Client: This site on SpeE, a spermidine synthase from Methylococcaceae, mixes polar helix residues, hydrophobic side chains and a basic loop. How does one minibinder suit all three?

Target: MYKYDGLVIYQNHDDEGVLEVVEEKGIRSLHFGSTSRQSSISLTDPESLHLPYTRAMTSWLLFKETVNDALILGLGGGSLARHLLYHFPECRLHAVEYRASVVKIARSHFGLPLDTRLKVIVDDAGNYVRHHAQSGPAQHDLILIDTFDSEGLADSVVSAAFFDACNILLKPDGILVINLWGNETTAFGSCLNWLEQIFNQKVLVLPVRKRGNMIAVALKQRTGKFDMKALKARAVELEQQYQIEFPNYVKDFNTHNSRSIQAVLTK

Starting binder: SLGDNYISISEELRREIISYLEKLLKELEEKGDEDNAMYVRNLIIVLRQEEFHRKIFRINARRIMEGADVDPRLRELMEEVIAR

Predicted complex (target, then binder):
Amino acid sequence: MYKYDGLVIYQNHDDEGVLEVVEEKGIRSLHFGSTSRQSSISLTDPESLHLPYTRAMTSWLLFKETVNDALILGLGGGSLARHLLYHFPECRLHAVEYRASVVKIARSHFGLPLDTRLKVIVDDAGNYVRHHAQSGPAQHDLILIDTFDSEGLADSVVSAAFFDACNILLKPDGILVINLWGNETTAFGSCLNWLEQIFNQKVLVLPVRKRGNMIAVALKQRTGKFDMKALKARAVELEQQYQIEFPNYVKDFNTHNSRSIQAVLTK
Amino acid sequence: SLGDNYISISEELRREIISYLEKLLKELEEKGDEDNAMYVRNLIIVLRQEEFHRKIFRINARRIMEGADVDPRLRELMEEVIAR
């Protein structure tokens, strides 16, 4: 295919545009009509998180040992959902995806299982969290937000009301992780400022090495368990367990969050 | 207001930093150093805002200072902004 270096194995179209699945050099990727990869899996190691930003989005593991209830806003090809289902047998997941076609592709081409622990909801992420924050309990250990597309962040996500609703839905020890882009500096700045106000400055930013992604990690309460030495030791253990570069994340958190890191760690 | 996370700087300081950054950007693009060029472009966009988030400035500035050959004057000016 002339637009891609790889082979287009699936193509479809919905009201939001083109959806293509492309295979190249053992990697299967989801595209929304451009060369940008929305999701990717390694065909030889499908349980790994192939895209660097998805690995960076697991950095919440540095601060929280377990997850029993997670909310994923923006399913994509399902890499983060599959990761949680695989590694946390007791975790119940709700995944909210705007495009029904994306849910279908995640199941047909990216290995998203029909698993009783996973409930997939076709809805707007902003509408979902605002509705449930009005009446629902603070139930989630983890909220993962990956709603960025070729048009940027959705309007319903770029709001203080959205992040306030997310905070309401988190358990006291809950963590929010959001994928942002550094070149969208106005939206990134606004989101970061709202998170910092709502989470009382307990927000860390992780720039993804050699990529434009900026992962923000917001903790509803301070960990209470880790100083920097303990965090470095935990990162080594997590790297062994997950084959993910957690020691680099600790280094980068420390480098880029000198004022806020102390708000997250023990005294 | 935008609170304690946002700062502004004088027009003179802004213009001086941007001038250095534009020179650096051209050099990085000529070398094909797209990673550092990305951080420089982000920082120029940040500095064109009347007020900007201090952490976003710090992240891009530190990436540039770690990864590129930064003029000593530019380094001094960026450190001054970071200290605010």

Consultant: We can compare substitutions in the binder, each against the running best. Every structure and effect here is predicted, and none is measured.

Client: How does Lys55Glu change binding?

Consultant: It erodes predicted binding. Lys55, in binder helix 3, lies against target Leu192 and Val205, forms a salt bridge with Glu196, and hydrogen-bonds to Asn257, Ser260 and the Val203 backbone. With glutamate, no reliable complex emerges. It probably cannot replace those bonds and is repelled by target Glu196.

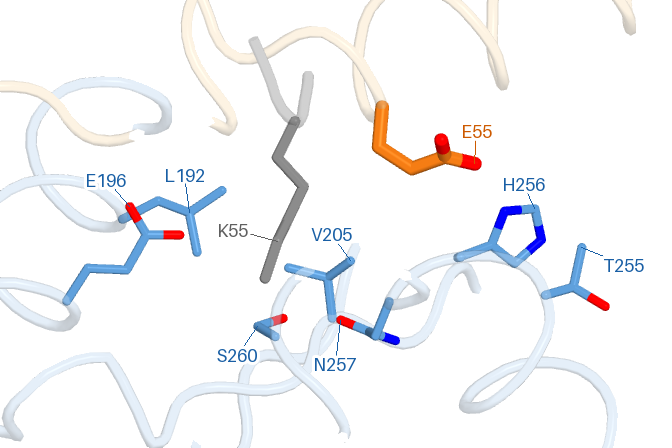
Lys55Glu, with the old side chain gray, the new one orange, and target residues including Glu196, Asn257 and Ser260 blue. Throughout, dashed lines are the polar contacts of just the one model drawn; some don't hold up in repeat predictions, and the text doesn't count them.

Client: Does Ile45Asp help or harm?

Consultant: It is predicted to help greatly, and becomes the running best. Ile45, in binder helix 2, simply rests against target Thr185. Aspartate keeps that contact and adds a hydrogen bond, suggesting that the threonine prefers a polar partner.

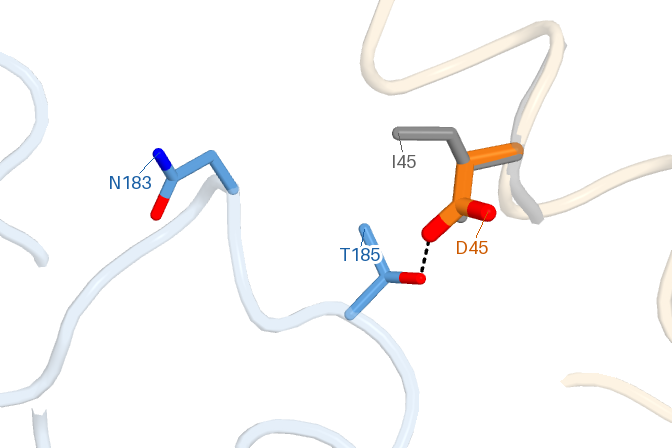
Ile45Asp beside target Asn183 and Thr185.

Client: Would Asp45Phe raise or lower binding?

Consultant: Lower it sharply, by prediction, leaving no convincing placement for the binder. Phenylalanine cannot supply the hydrogen bond to target Thr185, and its ring may be too bulky. Asp45 stays.

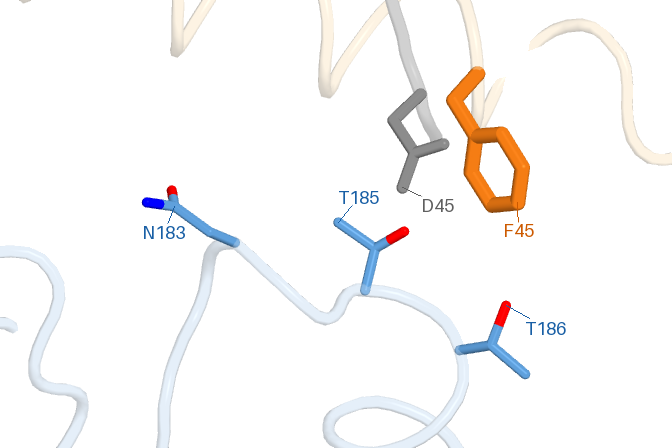
Asp45Phe beside target Asn183, Thr185 and Thr186.

Client: Good or bad for binding: Ile59Trp/Glu66Lys?

Consultant: Very bad in the model, with no dependable docking. In binder helix 3, Ile59 nestles among target Val205, Pro207, Met214 and His256, while Glu66 has no consistent partner. Tryptophan may overfill that patch, or lysine may be unwelcome near the basic loop; their effects cannot be separated.

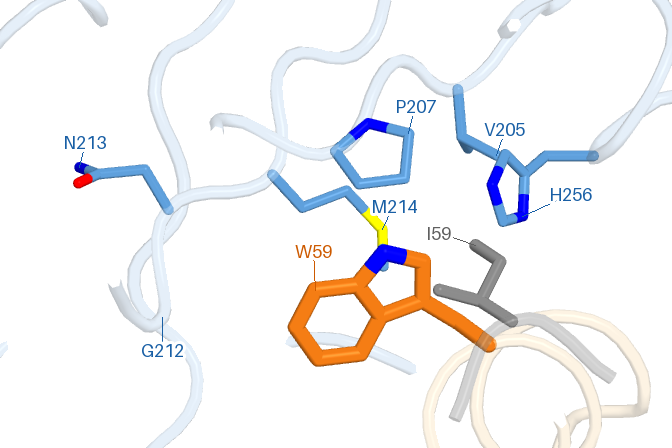
Ile59Trp with target Val205, Pro207, Met214 and His256.

Client: Is the Gln49Thr variant the better binder?

Consultant: No, predicted worse. Gln49, in a binder loop, hydrogen-bonds to target Thr185. Threonine makes no lasting contact, presumably because it is too short. Binder Tyr6 also stops leaning on target Gly189.

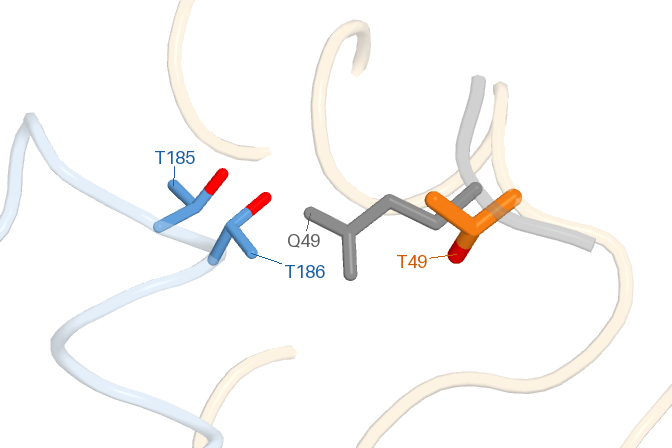
Gln49Thr near target Thr185 and Thr186.

Client: Is the binder improved by Leu2Tyr?

Consultant: It appears not; predicted binding is similar, so Leu2 stays. This binder loop residue hydrogen-bonds through its backbone to target Asn193. Tyrosine rests against that asparagine instead, perhaps an even trade.

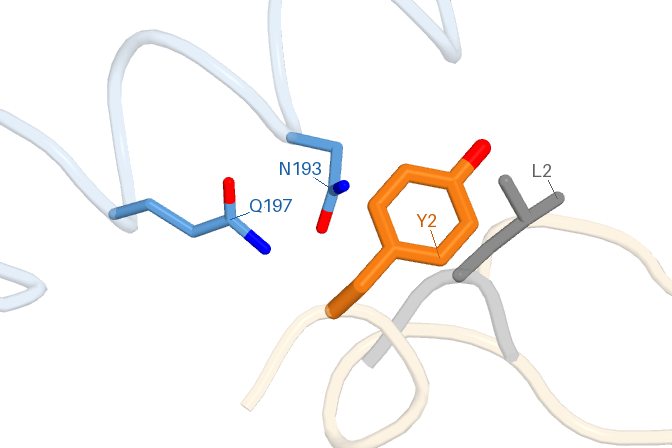
Leu2Tyr near target Asn193 and Gln197.

Client: What does Tyr6Phe/Met38Gly do to binding?

Consultant: It severely erodes computed binding. The ring at binder loop position 6 still meets target Gly189 and Asn193, but without its hydroxyl it loses hydrogen bonds to the Gly189 and Ser190 backbone. In binder helix 2, glycine gives up methionine's contacts with target Arg211 and Gly212, and may loosen the helix. Either substitution could be responsible.

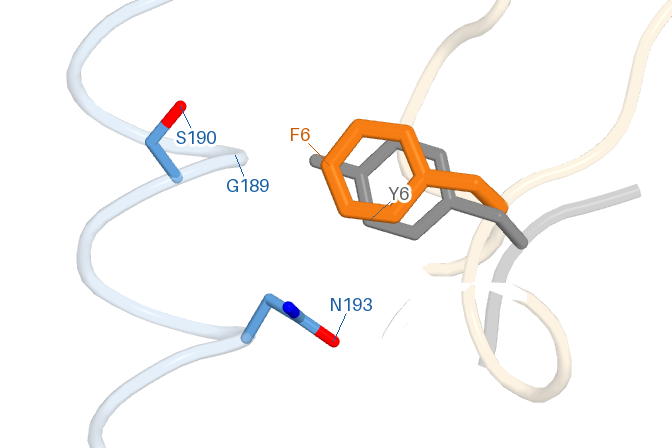
Tyr6Phe with target Gly189, Ser190 and Asn193.

Client: Tell me plainly whether Val46Lys/Ile59Leu helps or harms.

Consultant: It harms predicted binding badly, and no credible bound arrangement remains. Val46, in binder helix 2, touches target Thr185, where a long, charged lysine may fit poorly. Leucine branches differently from isoleucine and might misfit the patch around target Pro207. Neither can be blamed alone.

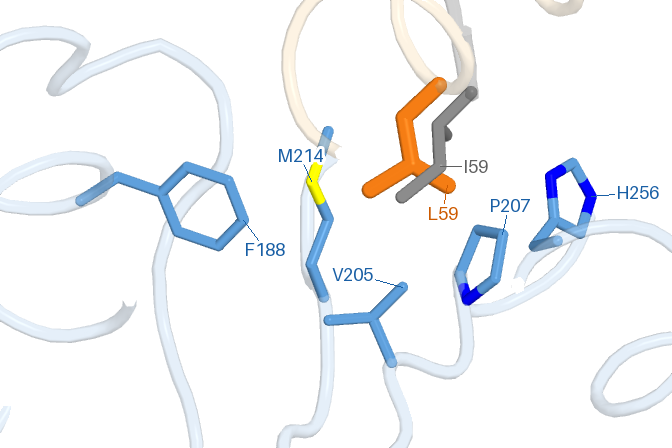
Ile59Leu among target Phe188, Val205, Pro207, Met214 and His256.

Client: Should I expect Ile56Val to raise or lower binding?

Consultant: Raise it, the prediction says, and this becomes the running best. In binder helix 3, Ile56 touches target Phe188 and Leu192; valine keeps only Phe188. Binder Asn42, His53 and Arg62 gain contacts with target Thr185, Gly189 and His256 respectively, though binder Tyr6 and Asp45 lose some packing. The smaller side chain may let the surfaces settle together better.

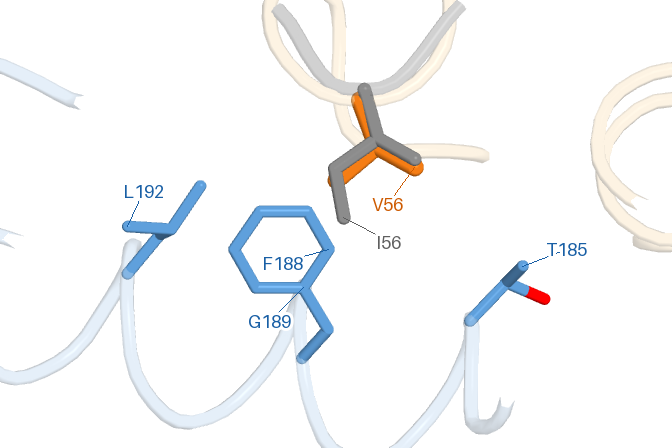
Ile56Val with target Thr185, Phe188, Gly189 and Leu192.

Client: Is Asp35Leu good or bad?

Consultant: Neither, as modelled, so it is not kept. Both side chains lie against target Lys210 from binder helix 2, which suggests that this contact does not depend on a negative charge.

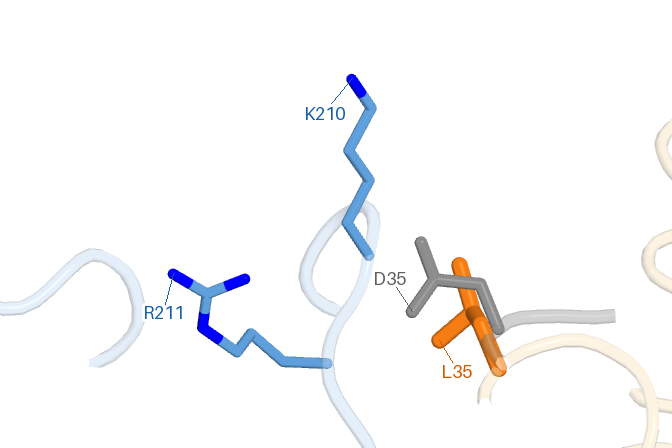
Asp35Leu beside target Lys210 and Arg211.

Client: Does Asp4Pro/Arg63Leu make the better binder?

Consultant: Yes, predicted better, and both join the running best. Arg63, in binder helix 3, contacts target Pro207, bonds to its backbone and pairs with Asp252, but sits near the similarly charged Arg209. Leucine trades those polar interactions for packing against target Pro207, Arg209 and His256, plausibly easing repulsion.

Binder loop residue Asp4 has no regular partner, and proline only grazes target Gln201, though it may stiffen the loop. Elsewhere, binder Leu2, Asn5 and Tyr39 form new hydrogen bonds, while Asn5 loses its bond to target Asn193 and binder Lys55 loses its salt bridge. The credit belongs to the pair.

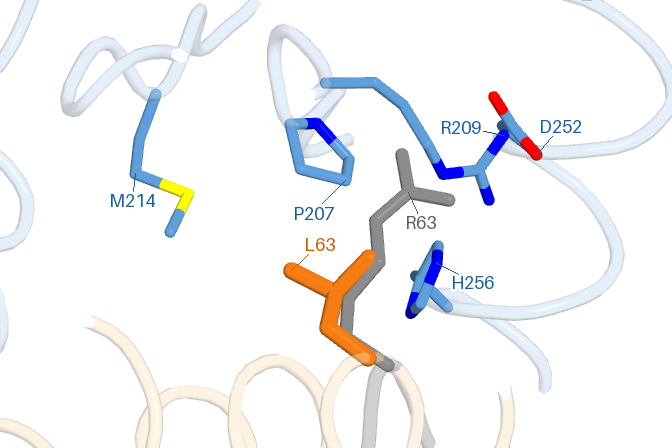
Arg63Leu with target Pro207, Arg209, Asp252 and His256.

Client: Does Leu2Asn/Ile82Val improve the binder?

Consultant: Apparently not; computed binding hardly moves, and neither is kept. Binder position 2 loses its backbone bond to target Asn193, and position 82, in binder helix 4, loses a faint touch on target Arg259. Both contacts seem dispensable.

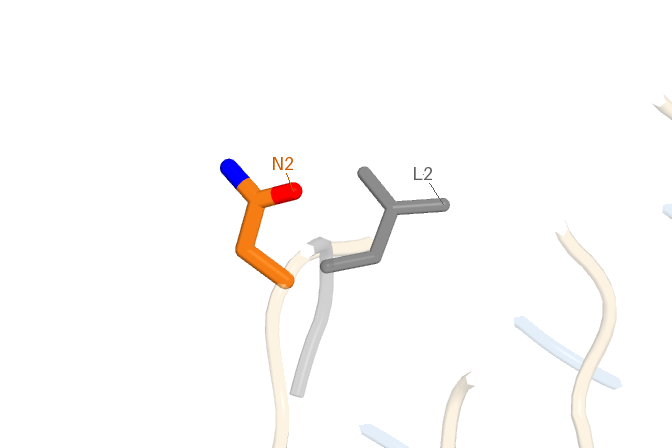
Leu2Asn, with no target residue near enough to be drawn.

Client: Briefly, how does Ile59Val change binding?

Consultant: It leaves predicted binding about as is, so Ile59 stays. Valine retains target Pro207, Met214 and His256, and exchanges Val205 for Phe188. The patch seems to tolerate a smaller side chain with the same branching.

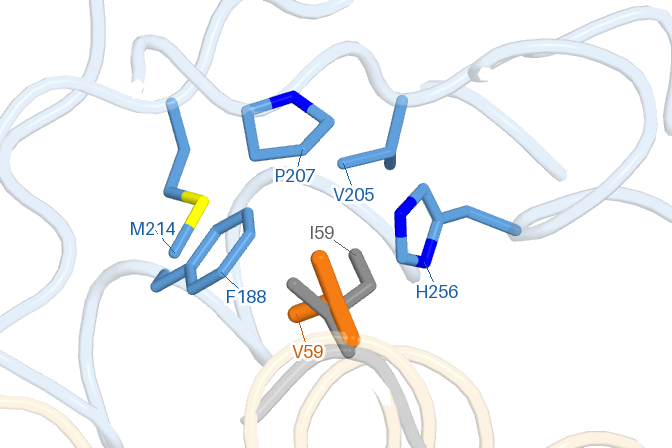
Ile59Val among target Phe188, Val205, Pro207, Met214 and His256.

Client: Help or harm: Gln49Tyr/Lys55Ile?

Consultant: Serious harm is predicted. Isoleucine preserves lysine's packing against target Leu192 and Val205, but none of its hydrogen bonds. Tyrosine merely brushes target Thr186, whereas glutamine bonds to both Thr185 and Thr186. Lost polar bonds are the likely cause, though each position's share is unknown.

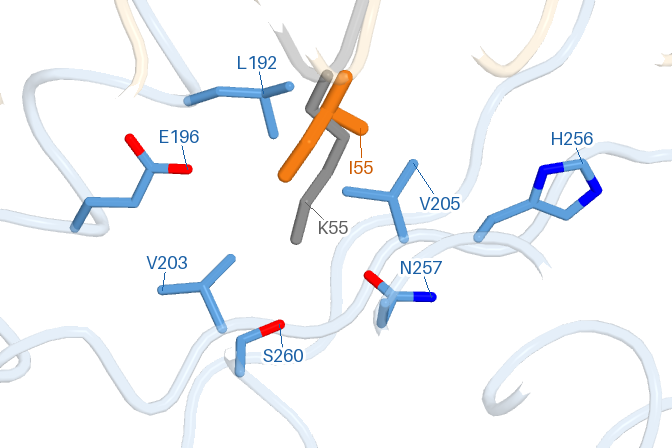
Lys55Ile with target Leu192, Val203, Val205, Asn257 and Ser260.

Client: Would Arg84Leu raise or lower binding?

Consultant: Lower it steeply, in the model. The binder's terminal Arg84 hydrogen-bonds through its backbone to target Arg259, which leucine scarcely reaches. Leucine has the same backbone, so the tail may shift, but the contacts do not fully explain so large a drop.

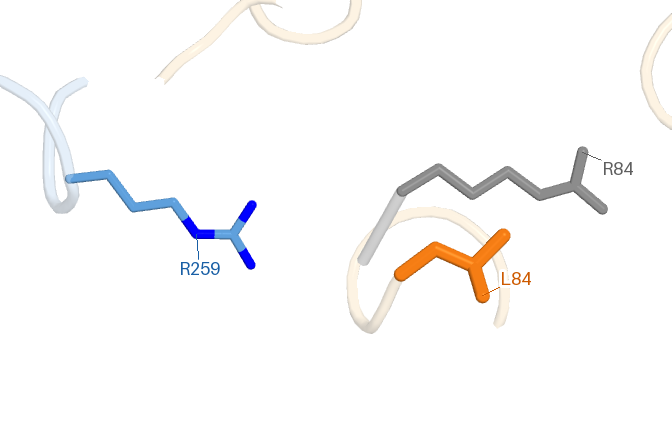
Arg84Leu near target Arg259.

Client: Good or bad for binding: Leu2Asn/Ile59Val?

Consultant: Neither; predicted binding is comparable, and the running best stands. Asparagine loses the backbone bond to target Asn193, and valine loses target Val205 while holding the rest of its patch. New hydrogen bonds from binder Ser1, Gly3 and Arg58 may compensate.

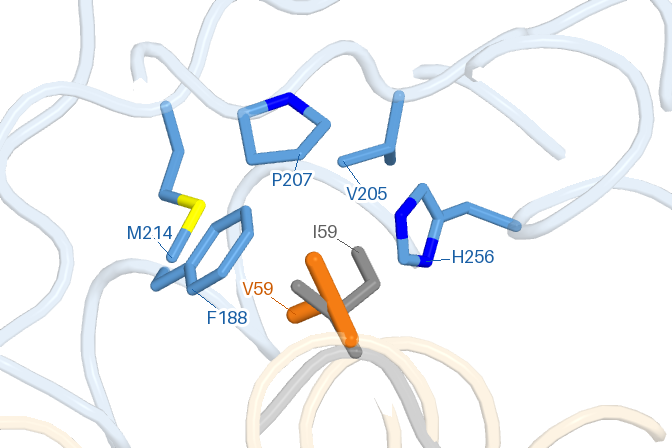
Ile59Val with target Phe188, Val205, Pro207, Met214 and His256.

Client: Which design is best overall?

Consultant: The one carrying Asp4Pro/Ile45Asp/Ile56Val/Arg63Leu. It is predicted to bind far better than the start, with a confidently modelled interface.

Its sequence: SLGPNYISISEELRREIISYLEKLLKELEEKGDEDNAMYVRNLIDVLRQEEFHRKVFRINARLIMEGADVDPRLRELMEEVIAR

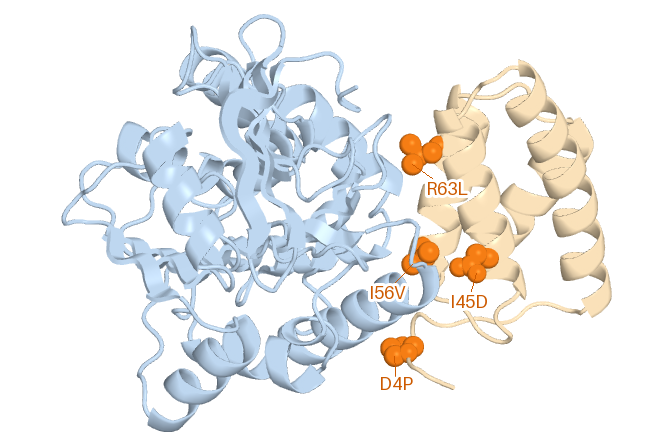
The whole final complex, with the target pale blue, the binder pale orange, and side chains that differ from the start as orange spheres.

Client: So what does this target want from a binder?

Consultant: The predictions favor hydrogen-bonding partners for target Thr185 and Thr186: aspartate at binder position 45 and glutamine at 49. They favor lysine at binder position 55, which offers both packing and hydrogen bonds, and compact hydrophobic residues nearby: valine at 56 against target Phe188, and isoleucine or valine at 59 against the patch around target Pro207. Leucine at binder position 63 is favored together with proline at 4.

They also favor retaining binder Arg84 and, on evidence from paired substitutions only, Tyr6, Met38 and Val46. Binder positions 2, 35 and 82 tolerate the changes tried. Avoid a negative charge at 55, hydrophobic residues at 45, a short side chain at 49 and, less certainly, extra bulk at 59.